# An antibody Fv against a Pcc1-like KEOPS subunit

Picture a glutamate reaching out from a helix, with a loop and a strand lying alongside. That is our site on the target, the Pcc1-like subunit of the KEOPS complex from Methanobacteriaceae.

Here is the target: MGIIEGVETELEMKFETQQDAEIVLRSVEPEIRTAPSERTSVNIDLSGNVLKIKIDAEDTTSLRASLNSYLRWVKLSYEVLELKKFVNRPSKN

And here is our starting antibody: VH: QVQLVQSGAEVKKPGASVKVSCRASGYSVRVRVTSWVRQAPGQGLEWMGWIYALRRRTDYSQKLQGRVTMTTDTSTNTVYMELRTLQSDDTAVYYCARGTYYYTAGRILLQLDVWGQGTTVTVSS VL: DVVMTQSPLSLPVTLGQPASISCRSSQSLSKFLSKLGRNWFQQGPGQSPRRLIYKASKRASGVPDRFSGSGSGTDFTLKISRVEAEDVGVYYCMQPLQTPLTFGGGTKVEIK

Structure prediction before any mutation:
Amino acid sequence: MGIIEGVETELEMKFETQQDAEIVLRSVEPEIRTAPSERTSVNIDLSGNVLKIKIDAEDTTSLRASLNSYLRWVKLSYEVLELKKFVNRPSKN
Amino acid sequence: QVQLVQSGAEVKKPGASVKVSCRASGYSVRVRVTSWVRQAPGQGLEWMGWIYALRRRTDYSQKLQGRVTMTTDTSTNTVYMELRTLQSDDTAVYYCARGTYYYTAGRILLQLDVWGQGTTVTVSS
Amino acid sequence: DVVMTQSPLSLPVTLGQPASISCRSSQSLSKFLSKLGRNWFQQGPGQSPRRLIYKASKRASGVPDRFSGSGSGTDFTLKISRVEAEDVGVYYCMQPLQTPLTFGGGTKVEIK
Repeated sequence: MGIIEGVETELEMKFETQQDAEIVLRSVEPEIRTAPSERTSVNIDLSGNVLKIKIDAEDTTSLRASLNSYLRWVKLSYEVLELKKFVNRPSKN
Repeated sequence: QVQLVQSGAEVKKPGASVKVSCRASGYSVRVRVTSWVRQAPGQGLEWMGWIYALRRRTDYSQKLQGRVTMTTDTSTNTVYMELRTLQSDDTAVYYCARGTYYYTAGRILLQLDVWGQGTTVTVSS
Repeated sequence: DVVMTQSPLSLPVTLGQPASISCRSSQSLSKFLSKLGRNWFQQGPGQSPRRLIYKASKRASGVPDRFSGSGSGTDFTLKISRVEAEDVGVYYCMQPLQTPLTFGGGTKVEIK
């Protein structure tokens, strides 16, 4: 008898621009897409400058594994945004 | 409010091509998958393919491979489906539909959540 | 290709009575993936399809609570608890997990 039918979480990340959000989406989507878990489902939704990540998991073990992957994704997103800021600085002069 | 508005009905002769437009409002076609589905008179629904502009990817049904091309114009927020070398059995109502996609088990799960009003294409000699 | 088999093909119903439509998928999947593959659409006369149920039991926005989805394994069911006149039309199941996306053959619901 299964007491828990499934678990889910939703995370929002708001960026300064839609372009920033798109860069992050493009940088991390391949990593999520290739994860071969039959126990999790990840939706990444972009609306304007808001990137929303929804994780559905069969159980708490699968959710934890997915959240660990998300934490790596958040760290990567920060690094991508830092790189973008460097590349996009030259036009203010 | 999310909405998909398609171009008007078309009448074509065999061998011609048709290009149907699907203009979205309330979201960007660039960051969402758009599927095309057709329905011949009195028949069920047949998936034709999808386009995902952000990833520059298309996937066409094998039945239509070589005759169908899907493109986007992000400046007008419009998706196009072109079907070439039309035959009489291509007579159908053509729908665009927005996809909400999920990544699971190394695949893309594609939900079709918003549909256009349909475009009737009639192929007759 | 994944085959979606619907029954019945025609379903005459009396107003106010329940209706039930069955769908079977040829695709054998884990319990979790099977839920993701259970989707239902409604197409009223002369109308485009609209999503009713996705992820097995979630109702799309604006869908009345008289519509519900259930199922186990490869078999799943759309139920209408009390049919109303506006419910006439053709209902399709669909699997979203493997291209080509495939629909059931349809079930025409009519008021008798």

Every structure and effect we discuss comes from comparing computed models, with nothing measured. H: and L: mark the antibody's heavy and light chains, each numbered sequentially; unprefixed residues, like that glutamate, Glu29, are the target's. Each candidate is made from the best design so far, the template, and compared with it.

## H:I108H and L:F32Y

H:Ile108 has no steady contact, while L:Phe32 lies across Arg39 to Ser41 and Asp56 to Glu58. These edits render the binder less sticky in the prediction. No reliable pose emerges, so we cannot tell which added polar group is responsible.

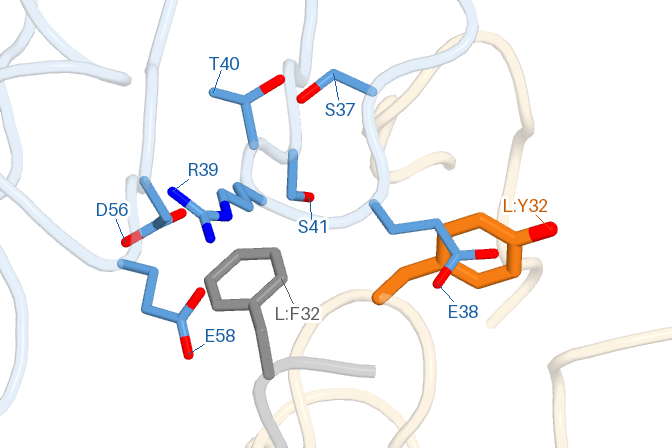
L:F32Y, overlaid on the template's pose near Arg39, Ser41 and Asp56, with the old side chain gray, the new orange and target residues blue. Here and below, any dashes link polar atoms that lie close in one sampled model; the text counts only contacts that most of the models share.

## H:L54Q and H:T104G

H:Leu54 rests against Leu25 and Arg26; H:Thr104 touches Ser41 and hydrogen-bonds to Thr40's backbone. Versus the template, this candidate is probably the weaker binder. Its placement is uncertain, but losing a hydrophobic contact or loosening CDR-H3 with glycine could each hurt.

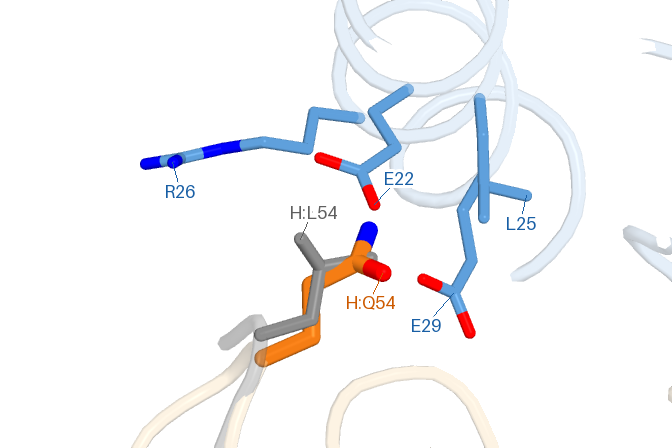
H:L54Q beside Glu22, Leu25, Arg26 and Glu29.

## H:Y102Q and L:L36F

H:Tyr102 sits on Val42 and Asn43, and L:Leu36 grazes Ser41. The models register essentially no change from the template, which we keep. Glutamine hydrogen-bonds to Ser41 and touches Asn43, while phenylalanine meets Ser41, perhaps offsetting the lost tyrosine ring.

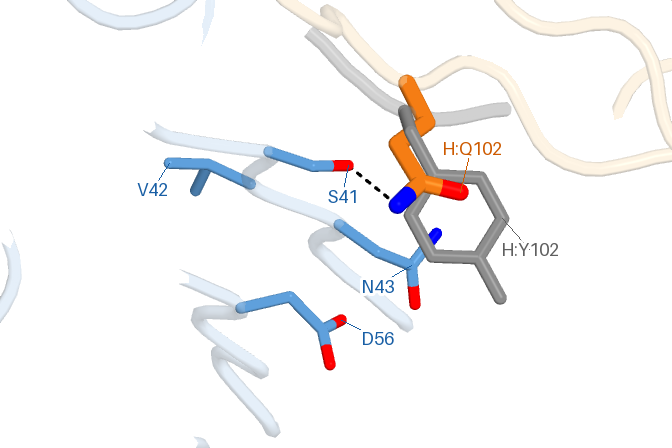
H:Y102Q with Ser41, Val42, Asn43 and Asp56.

## H:T100Q and L:L36N

H:Thr100 only brushes Asn43, as L:Leu36 does Ser41. Judged against the template, the pair confers diminished predicted binding. The complex cannot be placed with confidence, and such faint original contacts do not explain why.

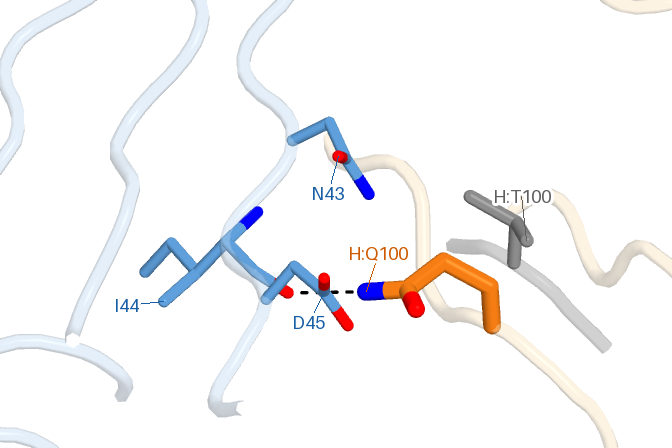
H:T100Q near Asn43, Ile44 and Asp45.

## H:Y101V and H:R107E

H:Tyr101 hydrogen-bonds to Glu29 and, through its backbone, to Asn43; H:Arg107 has no lasting contact. Modelled with the target, this candidate is seemingly a weaker binder. We get no trustworthy pose; branched valine might disturb the loop, or the new acid might suit this glutamate-rich site poorly.

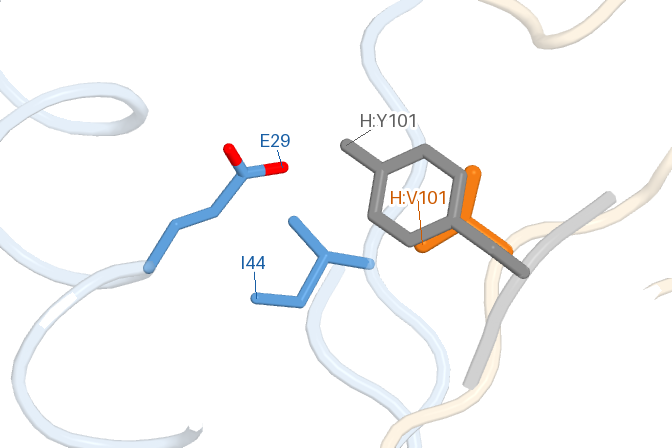
H:Y101V with Glu29 and Ile44.

## H:R57A and H:Y102W

H:Arg57 sits near the similarly charged Arg33, and H:Tyr102 covers Val42 and Asn43. With these edits, predicted binding comes out stronger, and both enter the template. Tryptophan extends the coverage to Ser41, Lys54 and Asp56, while alanine makes no steady contact. Broader packing and less repulsion may both contribute.

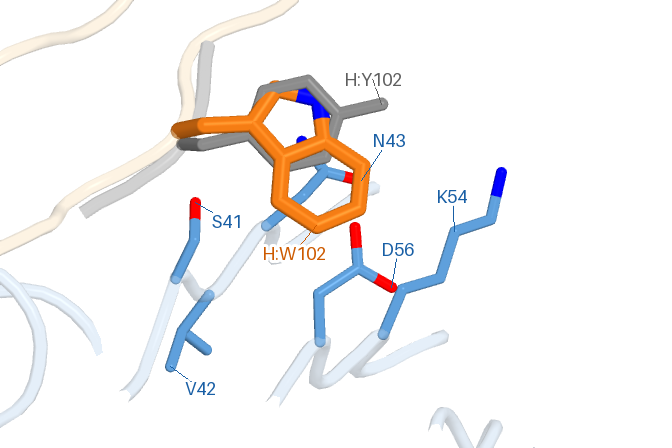
H:Y102W against Ser41, Val42, Asn43, Lys54 and Asp56.

## H:Y103R and H:A105Y

H:Tyr103 hydrogen-bonds to Glu29, packs against it, Ile32 and Arg33, and pairs backbones with Val42. H:Ala105 pairs backbones with Ser37 and touches Glu38. The edits leave the modelled binder less sticky. Both backbone bonds survive, and the new tyrosine adds packing on Ser37. But arginine loses Glu29 and Ile32 and brings positive charge beside Arg33, a plausible cost.

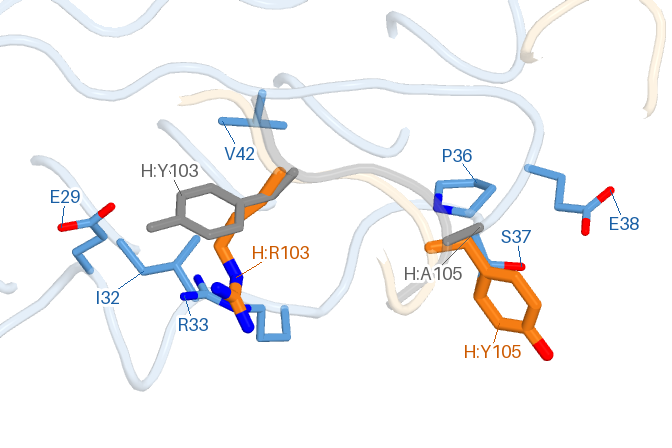
H:Y103R and H:A105Y among Glu29, Ile32, Arg33, Ser37 and Glu38.

## H:T104R and L:F32L

H:Thr104 holds Thr40's backbone and touches Ser41; L:Phe32 spans its patch from Arg39 to Glu58. This candidate is predicted to be an equally good binder, so the template stays. Arginine bonds to Glu38's backbone and forms a salt bridge with Glu58, while leucine keeps only Thr40, Asp56 and Glu58. Gains and losses may cancel.

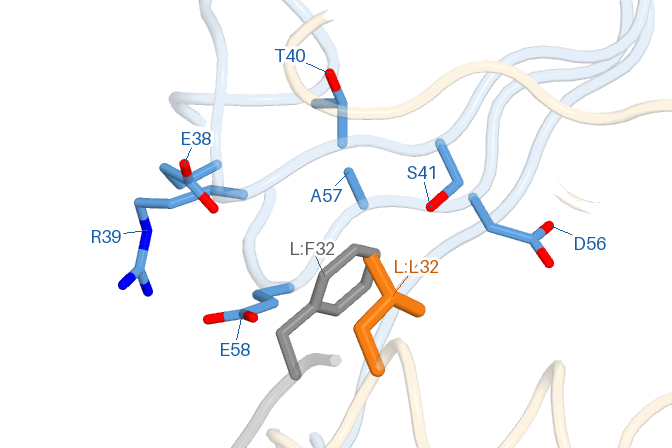
L:F32L near Arg39, Thr40, Asp56 and Glu58.

## H:W102H and L:F32W

Now we change two rings: H:Trp102, spread over two target strands, and L:Phe32, on the neighbouring patch. The computed result is a regression from the template. The light-chain tryptophan touches the same residues as phenylalanine, but histidine retains only Asn43, making that shrunken footprint the likelier cause.

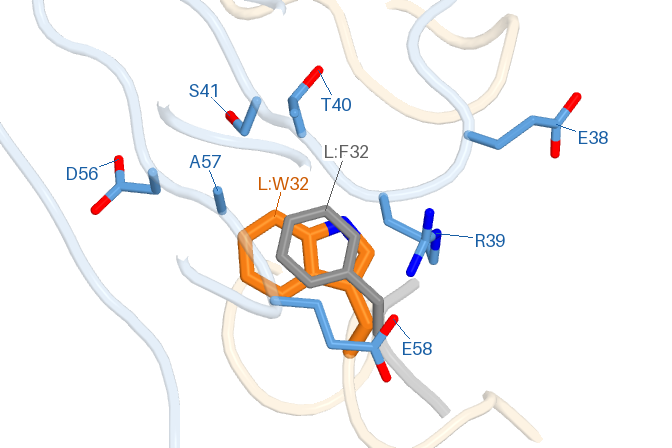
L:F32W with Arg39, Thr40, Ser41, Asp56 and Glu58.

## H:Y103H and L:F32L

H:Tyr103 links Glu29, Ile32 and Arg33 with Val42, and L:Phe32 still covers its patch. Judged against the template, the edits reduce predicted binding. Leucine keeps most of the patch and adds a backbone bond to Glu58. Histidine gains a backbone bond to Ser41 but loses Glu29, probably because it is too short.

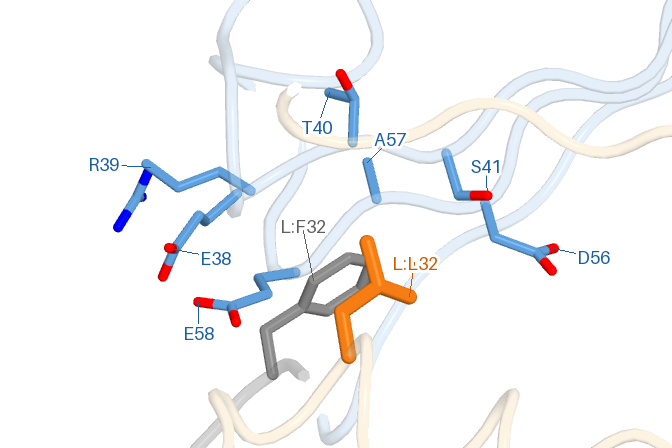
L:F32L beside Arg39, Ser41, Asp56 and Glu58.

## H:Y101A and H:T104K

In this template H:Tyr101 offers only its backbone bond to Asn43, while H:Thr104 engages Thr40 and Ser41. In the modelled complex, the candidate is seemingly a stronger binder, and we carry both edits forward. Alanine preserves the backbone bond, suggesting the ring was dispensable. Lysine lies against Glu38 and Ser41, where its charge may suit the acidic surroundings, though we cannot separate the two effects.

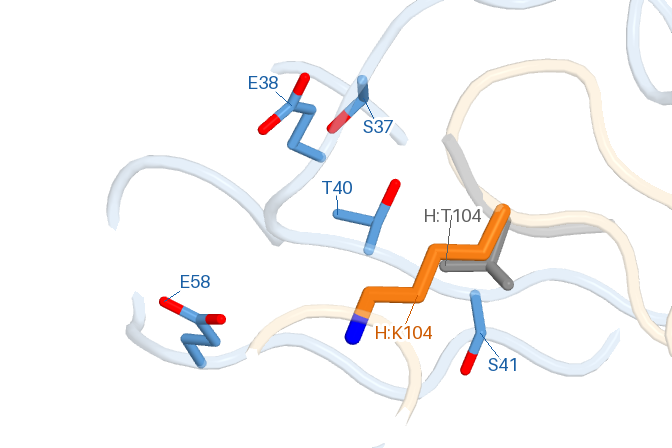
H:T104K near Glu38, Thr40, Ser41 and Glu58.

## H:T100Y and H:W102M

H:Thr100 skims Asn43, and H:Trp102 covers the strand face. With this pair, predicted binding comes out far weaker. No dependable pose remains. Tyrosine may crowd the loop, and flexible methionine may be a poor substitute for a broad, flat ring.

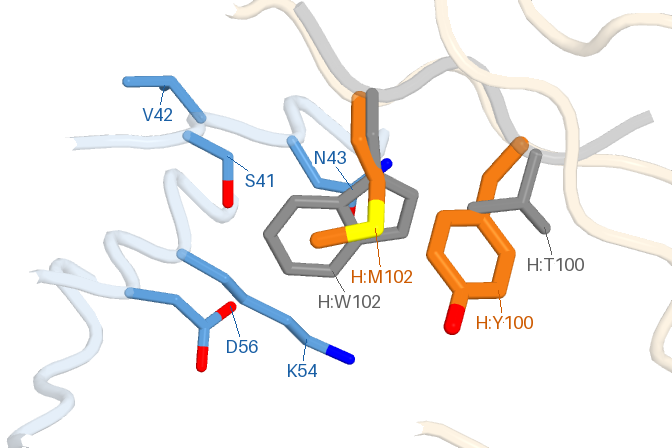
H:T100Y and H:W102M around Ser41, Asn43, Lys54 and Asp56.

## H:R55Q and L:F32L

H:Arg55 leans on Glu29 and Arg33, close to the latter's positive charge; L:Phe32 by now has no steady contact. These edits make the binder stickier in the prediction, and both join the template. Glutamine hydrogen-bonds to Glu29 and Arg26's backbone and packs against Arg26 and Pro30, while H:Tyr52 also bonds to Glu29. Leucine merely grazes Arg39 and Glu58, so trading repulsion for hydrogen bonds is the likelier explanation.

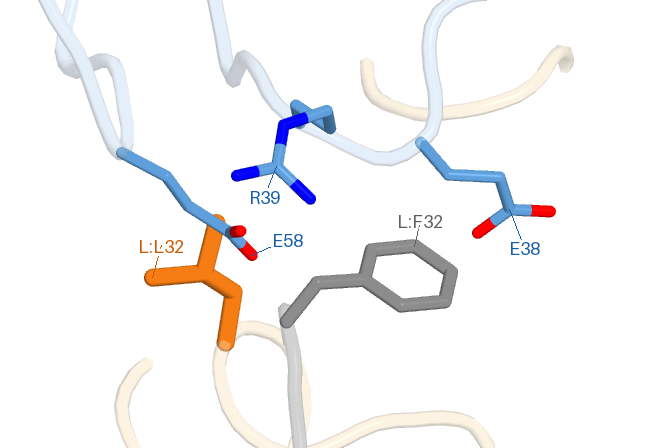
L:F32L near Glu38, Arg39 and Glu58, with the old binder overlaid on the new pose.

## H:Y52W and H:R107E

H:Tyr52 both touches and hydrogen-bonds to Glu29, and H:Arg107 brushes Arg33. Versus the template, this is probably a much weaker binder. Tryptophan keeps the packing without the bond, and glutamate finds no steady partner. The missing hydroxyl may matter, but H:R107E has now appeared in two weakened candidates.

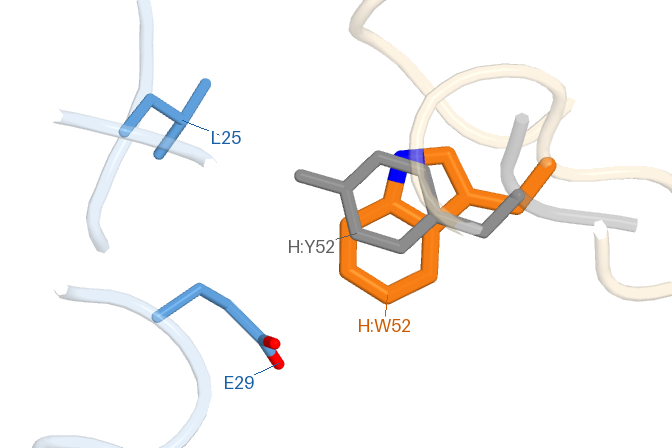
H:Y52W beside Leu25 and Glu29.

## H:R32K and H:Y103T

H:Arg32 forms a salt bridge with Asp45, and H:Tyr103 joins the target's helix to its strand. Here the models report a large regression. Lysine preserves the bridge, but threonine loses Glu29 and the Val42 pairing, and H:Ala101's bond to Asn43 goes too. Without the ring, CDR-H3 seems to lose its seating.

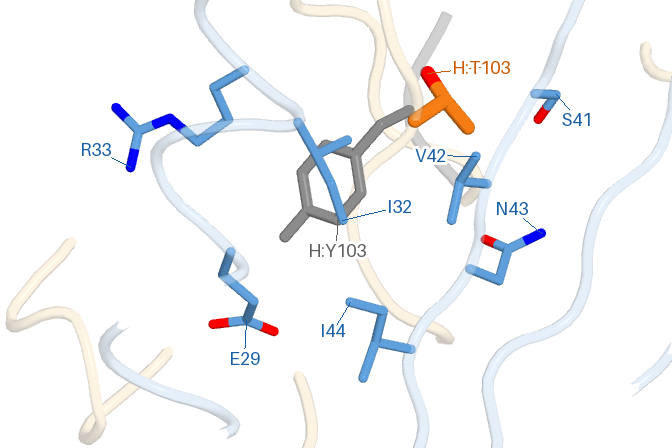
H:Y103T among Glu29, Ile32, Arg33, Ser41 and Val42.

## H:Y103F and L:L36I

H:Tyr103 gives its hydroxyl to Glu29, while L:Leu36 scarcely reaches Ser41. The pair confers sharply diminished predicted binding. Isoleucine remains just as peripheral, and phenylalanine keeps the packing and backbone pairing but cannot bond to Glu29. This is our clearest hint that the hydroxyl matters, although the light-chain edit could contribute.

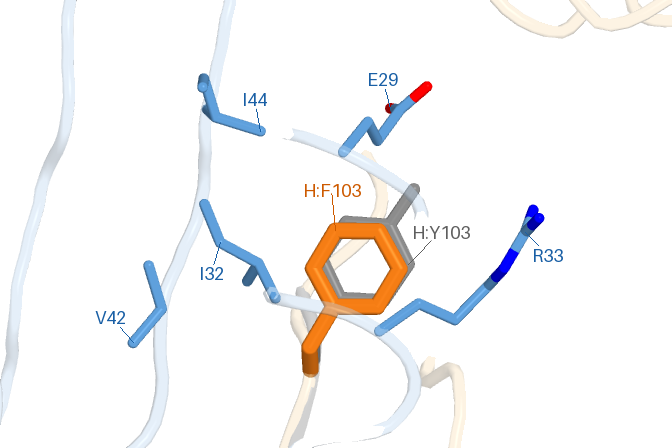
H:Y103F with Glu29, Ile32, Arg33 and Val42.

## H:Y103I and H:A105L

H:Tyr103 holds Glu29 and Val42, and H:Ala105 pairs with Ser37's backbone. Modelled in complex, this candidate appears a far weaker binder. Isoleucine keeps Ile32, Arg33 and Val42 but loses Glu29; leucine covers Pro36 to Glu38 but loses the backbone bond. Extra hydrophobic contact apparently cannot replace those hydrogen bonds.

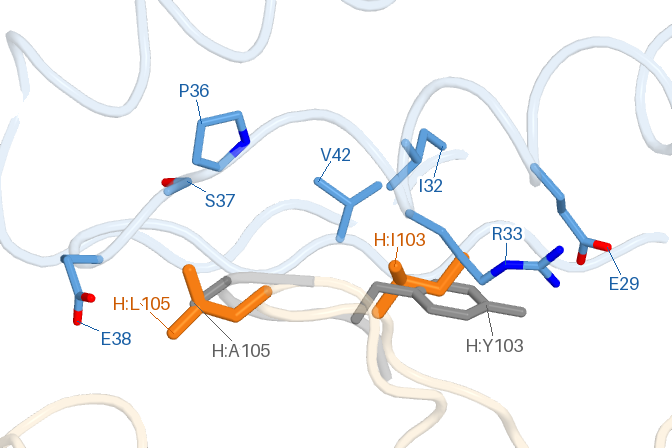
H:Y103I and H:A105L near Glu29, Arg33, Pro36, Ser37 and Glu38.

## H:Y103W and H:A105R

Again we start from H:Tyr103 on Glu29 and H:Ala105 on Ser37. With these edits, computed binding comes out weaker. Tryptophan does hydrogen-bond to Glu29, and arginine forms a salt bridge with Glu38. Yet the Ser37 pairing disappears, as does H:Gln55's bond to Arg26, suggesting the bulkier residues disturb the fit.

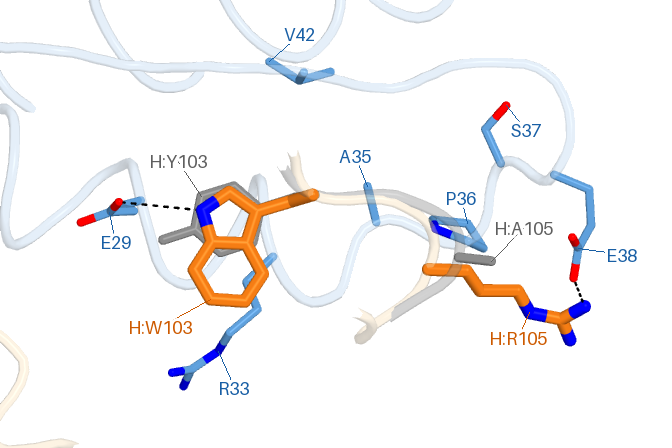
H:Y103W and H:A105R around Glu29, Arg33, Ser37, Glu38 and Val42.

## What this target wants

Our best design carries H:R55Q, H:R57A, H:Y101A, H:Y102W, H:T104K and L:F32L. It is confidently modelled and predicted to bind far better than the start.

Its sequence is: VH: QVQLVQSGAEVKKPGASVKVSCRASGYSVRVRVTSWVRQAPGQGLEWMGWIYALQRATDYSQKLQGRVTMTTDTSTNTVYMELRTLQSDDTAVYYCARGTAWYKAGRILLQLDVWGQGTTVTVSS VL: DVVMTQSPLSLPVTLGQPASISCRSSQSLSKLLSKLGRNWFQQGPGQSPRRLIYKASKRASGVPDRFSGSGSGTDFTLKISRVEAEDVGVYYCMQPLQTPLTFGGGTKVEIK

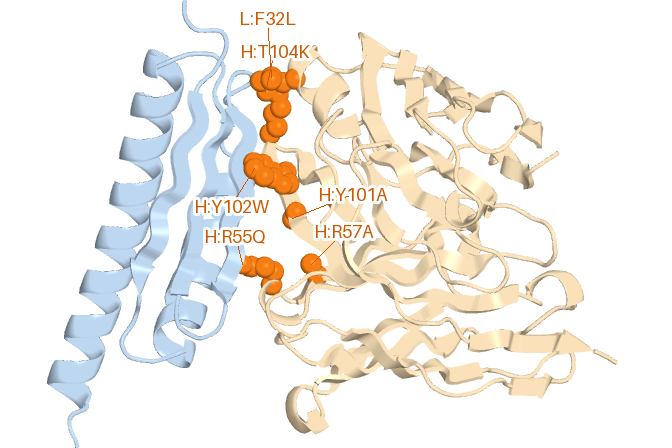
The final complex, target pale blue and binder pale orange, with side chains that differ from the start as orange spheres.

Because the edits come in pairs, our lessons are inferences. The predictions favor surrounding Glu29 with neutral hydrogen-bond donors: H:Tyr52, H:Gln55 and especially H:Tyr103, whose ring also packs against Ile32 and Arg33. Every candidate replacing that tyrosine fares worse.

Along the strand, they favor a broad aromatic, H:Trp102, and backbone bonds from H:Ala101, H:Tyr103 and H:Ala105 to Asn43, Val42 and Ser37. Positive residues sit well by acids: H:Arg30 at Glu22, H:Arg32 at Asp45, H:Lys104 near Glu38 and L:Lys55 at Asp56. H:Leu54 supplies hydrophobic cover for Leu25, while the light chain contributes little direct contact.

They disfavor positive charge crowding Arg33, bulk at H:Ala105, shrinking H:Trp102, and giving up the tyrosine hydroxyls that reach Glu29.